The target is a predicted PIN-domain nuclease from Actinomycetes, a possible toxin-antitoxin component.

Target sequence: MRFLADKNISVRLCDHLRAAGHDAVHVDHVGLYDAGDADLLEHARFDQRVVVSAFTDFGLLLAAQRSYGPSVLLTREISVAPAAVLADYFLAHLDLVAHDLRQGAIVAFGAHGIRVRRLPLG

Starting nanobody, numbered sequentially along the chain: QVQLVESGGGLVQAGDSLRLSCAASGRTSSIFFMAWFRQAPGKEREFVAAINWITGKTYYADSVRGRFTISKDNAKNTVNLRMNSLKSEDTAIYYCAALLRLPVVDDDDAFKTFYWGQGTQVTVSS

Predicted complex (target, then binder):
Amino acid sequence: MRFLADKNISVRLCDHLRAAGHDAVHVDHVGLYDAGDADLLEHARFDQRVVVSAFTDFGLLLAAQRSYGPSVLLTREISVAPAAVLADYFLAHLDLVAHDLRQGAIVAFGAHGIRVRRLPLG
Amino acid sequence: QVQLVESGGGLVQAGDSLRLSCAASGRTSSIFFMAWFRQAPGKEREFVAAINWITGKTYYADSVRGRFTISKDNAKNTVNLRMNSLKSEDTAIYYCAALLRLPVVDDDDAFKTFYWGQGTQVTVSS
């Protein structure tokens, strides 16, 4: 799967995702470190990448645009663990949501389980 | 719901060994990782070690690698931390943690993915 990691995601997490065979890039590596949330979403849509982020402001933007993409994967509640543990945890659950992420969804790995919201919001 | 109870903490001398145990009860079939964290006074809680409950893969913070060993006893739903060659900087409250498998849910139940024990004090004197 193709990912674009926001600045609040460890570069090491991207390394682990790549080692598992995913096409993961970090905003730092594509000149988007200072990009606003709307620009990040537009780049991810154009490049057909799932946005990975620990922050949730994307929902308001996607709802206002009635957008079908990009999909967003939120990881905020599990960020206390080191990147290797997070990567293995992430990868173990990715298959449960891979279809939703390919179809257009906001997926949150959170304190109360996996929440899936199909796009467009509204 | 998962409950975690740590034991084995105490006062030891630098260079000594100590074994911590954490017993899990409740909905333990959902456990995916068991872990140890520690918190020294005035510092943030930091990762120590983890074990994948399914695969048995272990993870260590660099500060404890080679000195600490995490292991599990599936029959007792217990994770252990053997701490060798203890140093004064290992002094902390040690917390057991459990990270559960993520169900795909839309409910507001009391389910949580991350559970903490109450902690056990380890003090290493010189």

All structures and binding effects here are computed predictions, not measurements.

## Step 1: D108G

Does D108G weaken or strengthen the nanobody's predicted grip? Neither: it is essentially unchanged. This CDR3 aspartate only grazes the target's R115, as does glycine, so its charge seems to contribute little. The starting sequence remains the working design.

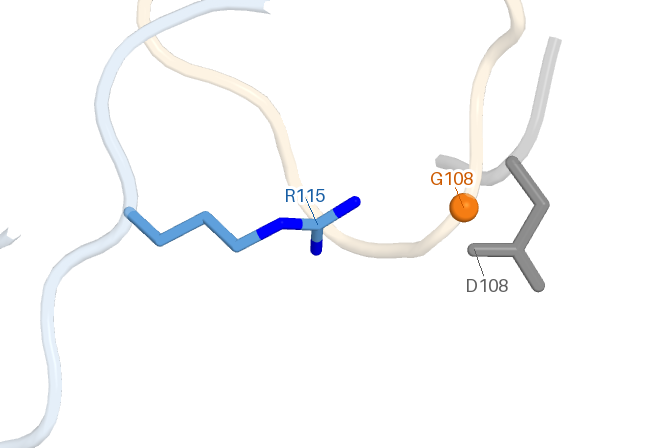
D108G near the target's R115, with the old side chain in gray, the new one in orange and target residues in blue. Here and below, any dashes link polar atoms that lie close in one sampled model; only those that persist from model to model count as bonds in the text.

## Step 2: F32Y, P103R and V104I

Would F32Y, P103R and V104I together be expected to raise or lower binding? Raise it, by a large margin. In CDR1, Y32 still rests against the target's Y89 and A92 and adds a hydrogen bond to its D88. The binder's N52 also bonds to D88, while its K57 loses a salt bridge there.

In CDR3, R103 keeps proline's backbone hydrogen bond with the target's I114. The larger I104 reaches beyond I114 to V97 and V116, plausibly filling that hydrophobic patch better. This step alone cannot apportion the credit, and all three substitutions enter the working design.

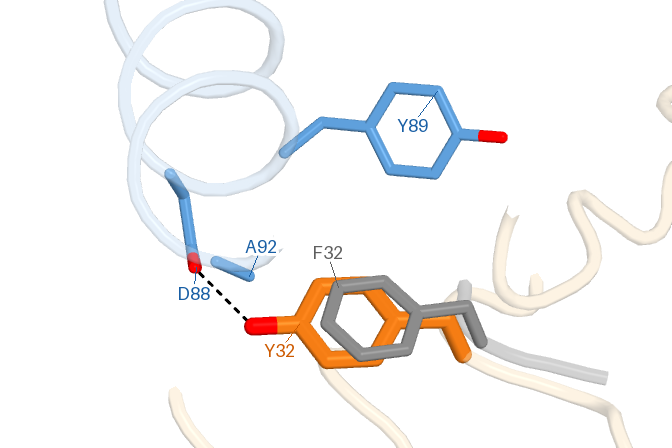
F32Y with the target's D88, Y89 and A92.

## Step 3: Y32F

Does predicted binding go down with the reversal Y32F? No, it stays level. The binder's Y32 and N52 hydrogen bonds to the target's D88 disappear, but the K57 salt bridge returns and the ring also meets the target's H93. The hydroxyl looks dispensable, which suggests the previous gain came mainly from P103R, V104I or both. The working design keeps Y32.

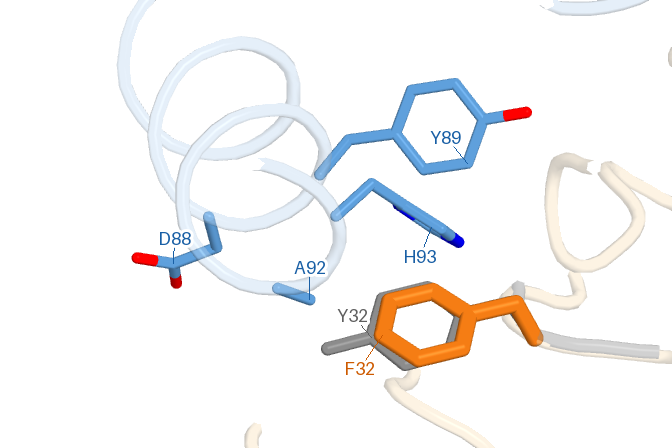
Y32F with the target's D88, Y89, A92 and H93.

## Step 4: R101H, L102I and F111I

What's the verdict on R101H, L102I and F111I in CDR3? Unfavorable: much weaker predicted binding. Position 101 stays peripheral, and I102 touches the same target residues as leucine. The clearest loss is at 111, where phenylalanine lay against the target's H112 and G113 and made a backbone hydrogen bond to H112, while isoleucine only skims that loop. This may explain some of the drop, though no substitution is isolated. All three are discarded.

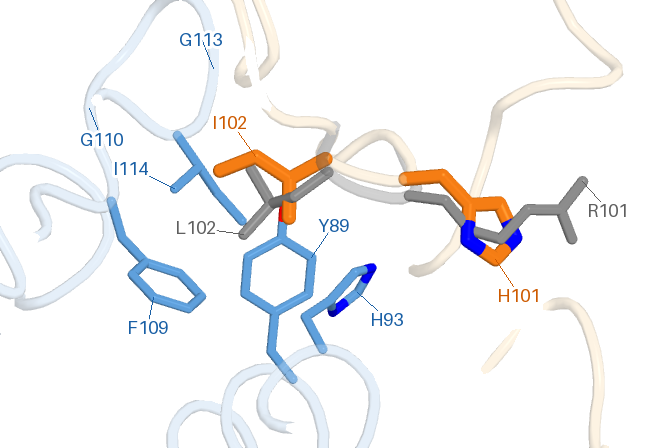
L102I and R101H with the target's Y89, H93, F109, G110, G113 and I114.

## Step 5: D108E, D109G and F111W

Do D108E, D109G and F111W weaken the modelled interaction? No, it is essentially unaffected. The binder's 108 and 109 had little contact to lose. Tryptophan gives up phenylalanine's hold on the target's H112, but the binder's A110 and T113 move against that histidine, perhaps compensating. The working design is unchanged.

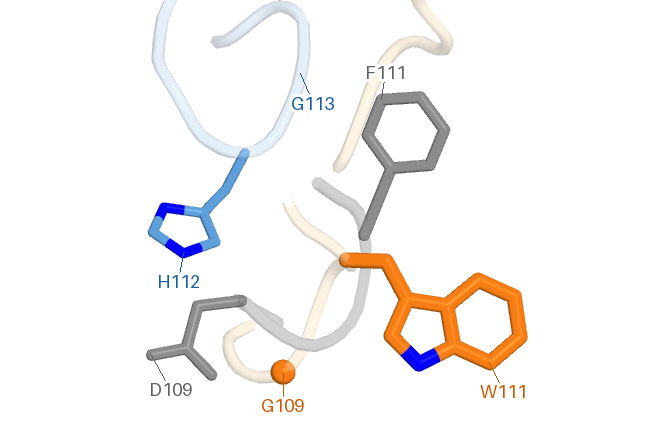
F111W and D109G with the target's H112 and G113.

## Step 6: D109S

Is D109S predicted to be favorable or unfavorable? Neither; it looks neutral. Aspartate and serine both just brush the target's H112, so this position seems to have no need for a charge. The working design keeps D109.

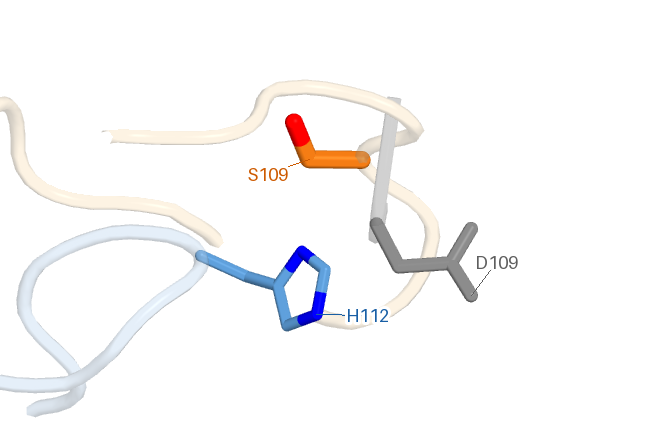
D109S near the target's H112.

## Step 7: F33M

Does F33M weaken or strengthen the predicted grip? It weakens it. This CDR1 phenylalanine spans V85, D88 and Y89 on a target helix, whereas methionine holds only V85. A flexible chain probably covers this surface less well than a broad, flat ring. F33 stays.

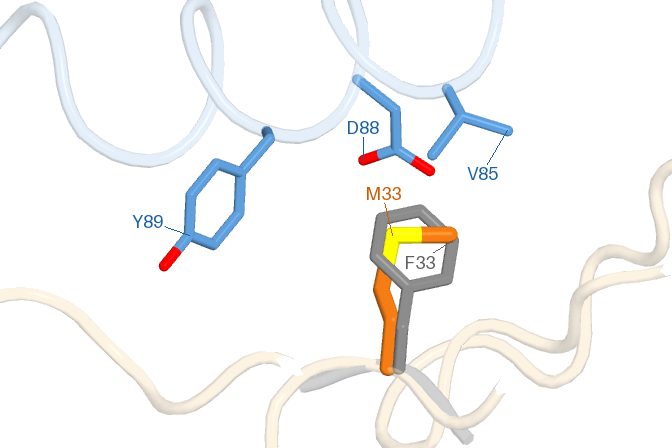
F33M with the target's V85, D88 and Y89.

## Step 8: N52R

Would N52R be expected to raise or lower binding? Raise it, most likely. In CDR2, asparagine offered the target's D88 a neutral hydrogen bond. Arginine lies against that aspartate and forms a salt bridge, so complementary charge is a likely source of the gain. R52 joins the working design.

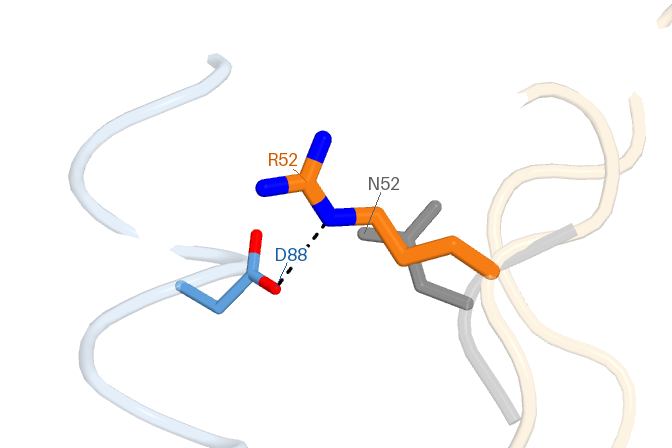
N52R with the target's D88.

## Step 9: L99F

Does predicted binding fall after L99F? No, it goes up instead. This CDR3 leucine touched the target's Y89; phenylalanine keeps that contact and extends to V80, apparently covering more hydrophobic surface. The binder's F114 also picks up the target's E77, although its L102 slips off the target's G113. F99 is carried forward.

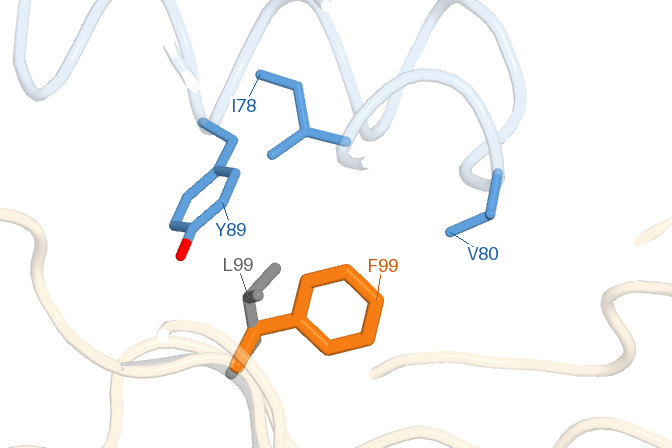
L99F with the target's I78, V80 and Y89.

## Step 10: D106S

What's the verdict on D106S? No real change in predicted binding. Both residues sit at the fringe of the interface, scarcely reaching the target's R115, and merely being near an opposite charge seems to count for little. D106 stays.

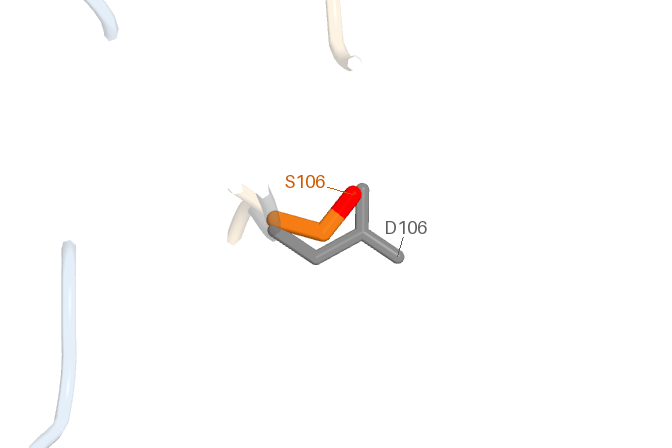
D106S, with no target residue close enough to be drawn.

## Step 11: L100P

Does L100P weaken the modelled interaction? Yes, severely. The backbone hydrogen bond from this CDR3 position to the target's Y89 survives. Farther along, however, the binder's F111 no longer nestles against the target's H112 and G113, and its T113 leaves Y89 as its F114 moves in. Proline's constrained backbone may reshape the loop, spoiling contacts at a distance. L100 is kept.

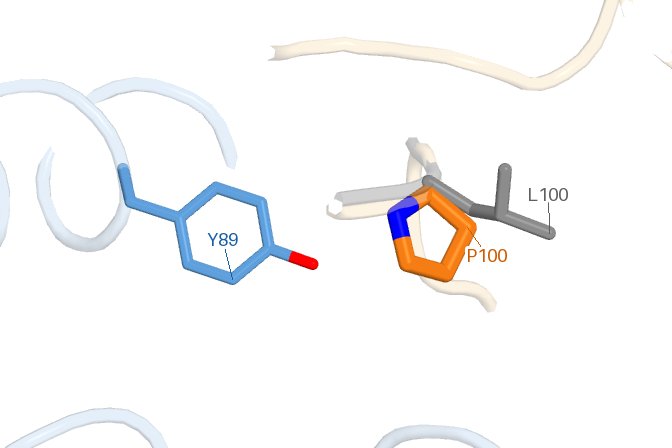
L100P with the target's Y89.

## Step 12: F33L, L102F and I104L

Are F33L, L102F and I104L favorable together? No, they are predicted to be strongly unfavorable. L33 loses the target's D88 and Y89 and hardly reaches V85, echoing the methionine result. L104 keeps the target's I114 but lets go of V97 and V116, while F102 retains leucine's partners and adds G113. The lost contacts at 33 and 104 are plausible causes, though the effects cannot be separated. None is adopted.

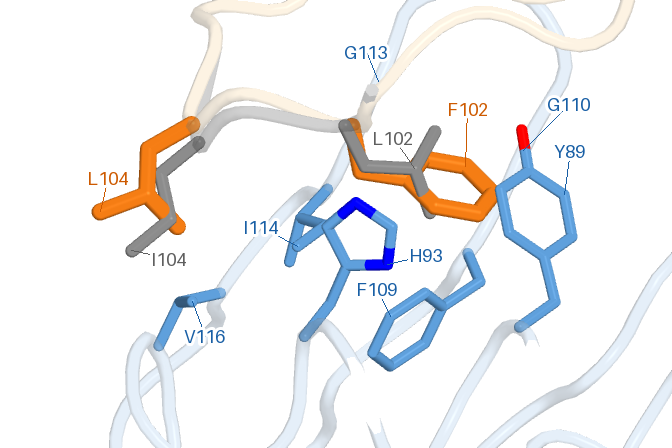
L102F and I104L with the target's Y89, H93, F109, G110, G113, I114 and V116.

## Step 13: Y59D

Does Y59D loosen or tighten the predicted grip? It loosens it. This CDR2 tyrosine covers the target's A84, V85 and D88 and hydrogen-bonds to D88. Aspartate touches only V85 and brings a negative charge near D88. The binder's Y32 and F33 also lose D88, and a restored K57 salt bridge apparently cannot make up the difference. Y59 stays.

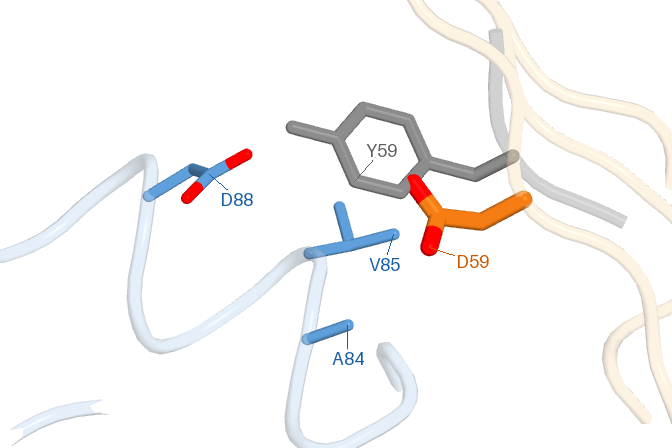
Y59D with the target's A84, V85 and D88.

## Step 14: D107S

Should D107S raise or lower binding? Neither; it would likely stay the same. Serine gives up a salt bridge between CDR3 and the target's R115, and the contacts show nothing replacing it. That bridge may simply be worth little, as is common for charge pairs exposed to water. The working design retains D107.

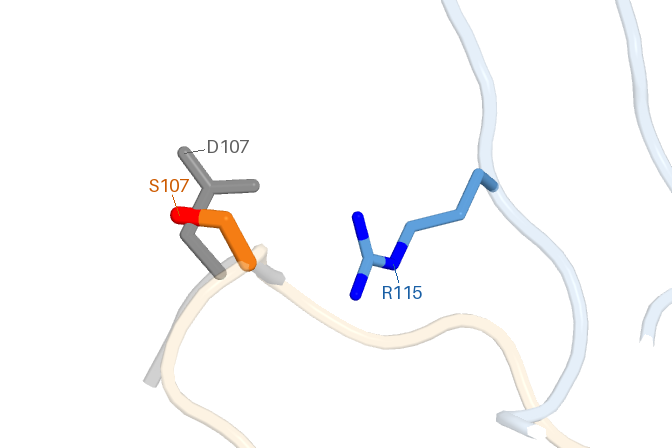
D107S with the target's R115.

## Step 15: Y59R

Does predicted binding go down with Y59R? Yes, it does. Arginine keeps the target's A84 and V85 but, despite its positive charge, does not engage D88. The binder's Y32 and F33 again lose that aspartate. Since both charges fare worse here, tyrosine's ring and hydroxyl are probably what suit the site, and Y59 is retained.

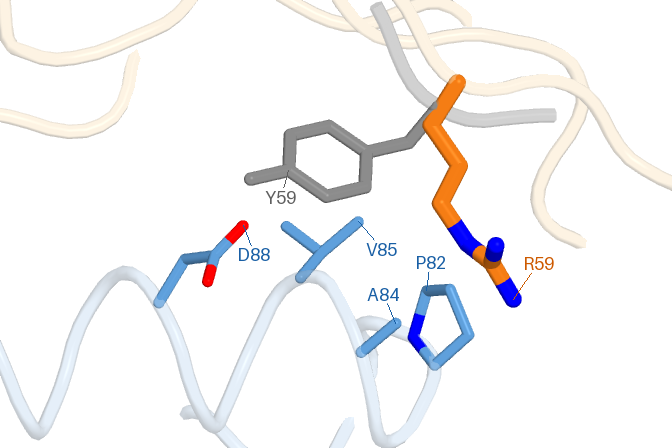
Y59R with the target's P82, A84, V85 and D88.

## Step 16: F111N

What's the verdict on F111N? Weaker predicted binding. The small, polar asparagine loses both phenylalanine's close fit against the target's H112 and G113 and its backbone hydrogen bond to H112. Together with the earlier variants, this suggests that the target's loop benefits from being covered, whether by F111 or by its neighbors, as in the tryptophan design. F111 stays.

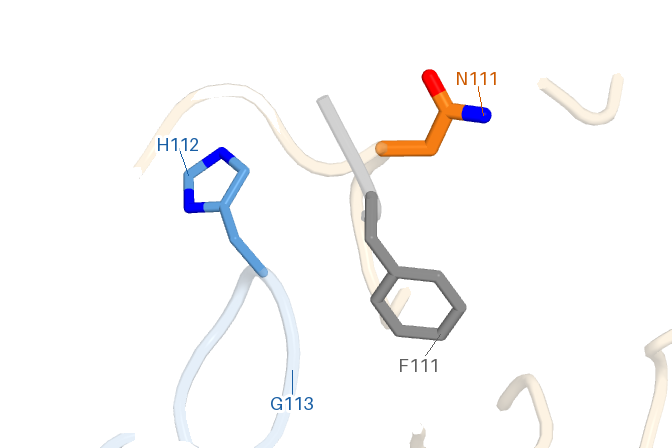
F111N with the target's H112 and G113.

## Step 17: L102N

Does L102N weaken the modelled interaction? Yes, it does. Leucine sits among the target's Y89, H93, F109 and I114. Asparagine adds hydrogen bonds to Y89 and the I114 backbone but loses F109, while the binder's F99 parts from Y89 and its F111 from H112. The new polar bonds probably cannot repay the loss of hydrophobic fit, so L102 is kept.

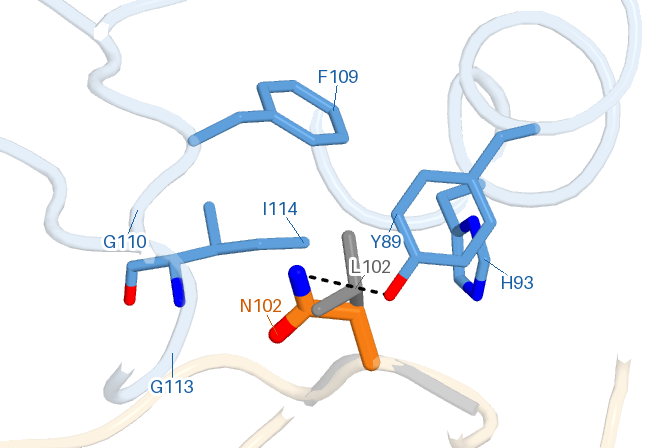
L102N with the target's Y89, H93, F109, G110, G113 and I114.

## What this target wants

The best design is the one from step 9, carrying F32Y, N52R, L99F, P103R and V104I. It is predicted to bind far better than the starting nanobody, with a confidently modelled interface.

Final sequence: QVQLVESGGGLVQAGDSLRLSCAASGRTSSIYFMAWFRQAPGKEREFVAAIRWITGKTYYADSVRGRFTISKDNAKNTVNLRMNSLKSEDTAIYYCAAFLRLRIVDDDDAFKTFYWGQGTQVTVSS

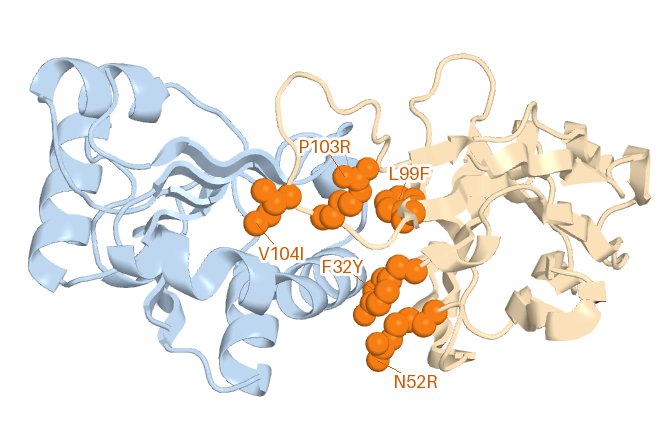
The whole final complex, with the target in pale blue, the binder in pale orange and side chains that differ from the start as orange spheres.

Along the target's helical surface around V80, V85, D88 and Y89, the predictions favor aromatic binder residues: phenylalanine at 33 and 99, tyrosine at 59, and either ring at 32. A positive charge helps at 52, where arginine pairs with the target's D88.

Around the target's H112 and I114, they favor a CDR3 that combines backbone hydrogen bonds with hydrophobic cover, using leucine at 102 and phenylalanine at 111. R103 and I104 are best kept together, since their benefits were never separated. Binder positions 106 to 109 tolerate losing their negative charges one at a time, with no predicted gain.

The predictions argue against replacing the ring at 33 with a nonaromatic chain, putting either charge at 59, placing proline at 100, or using asparagine at 102 or 111, even when the exchange brings new hydrogen bonds.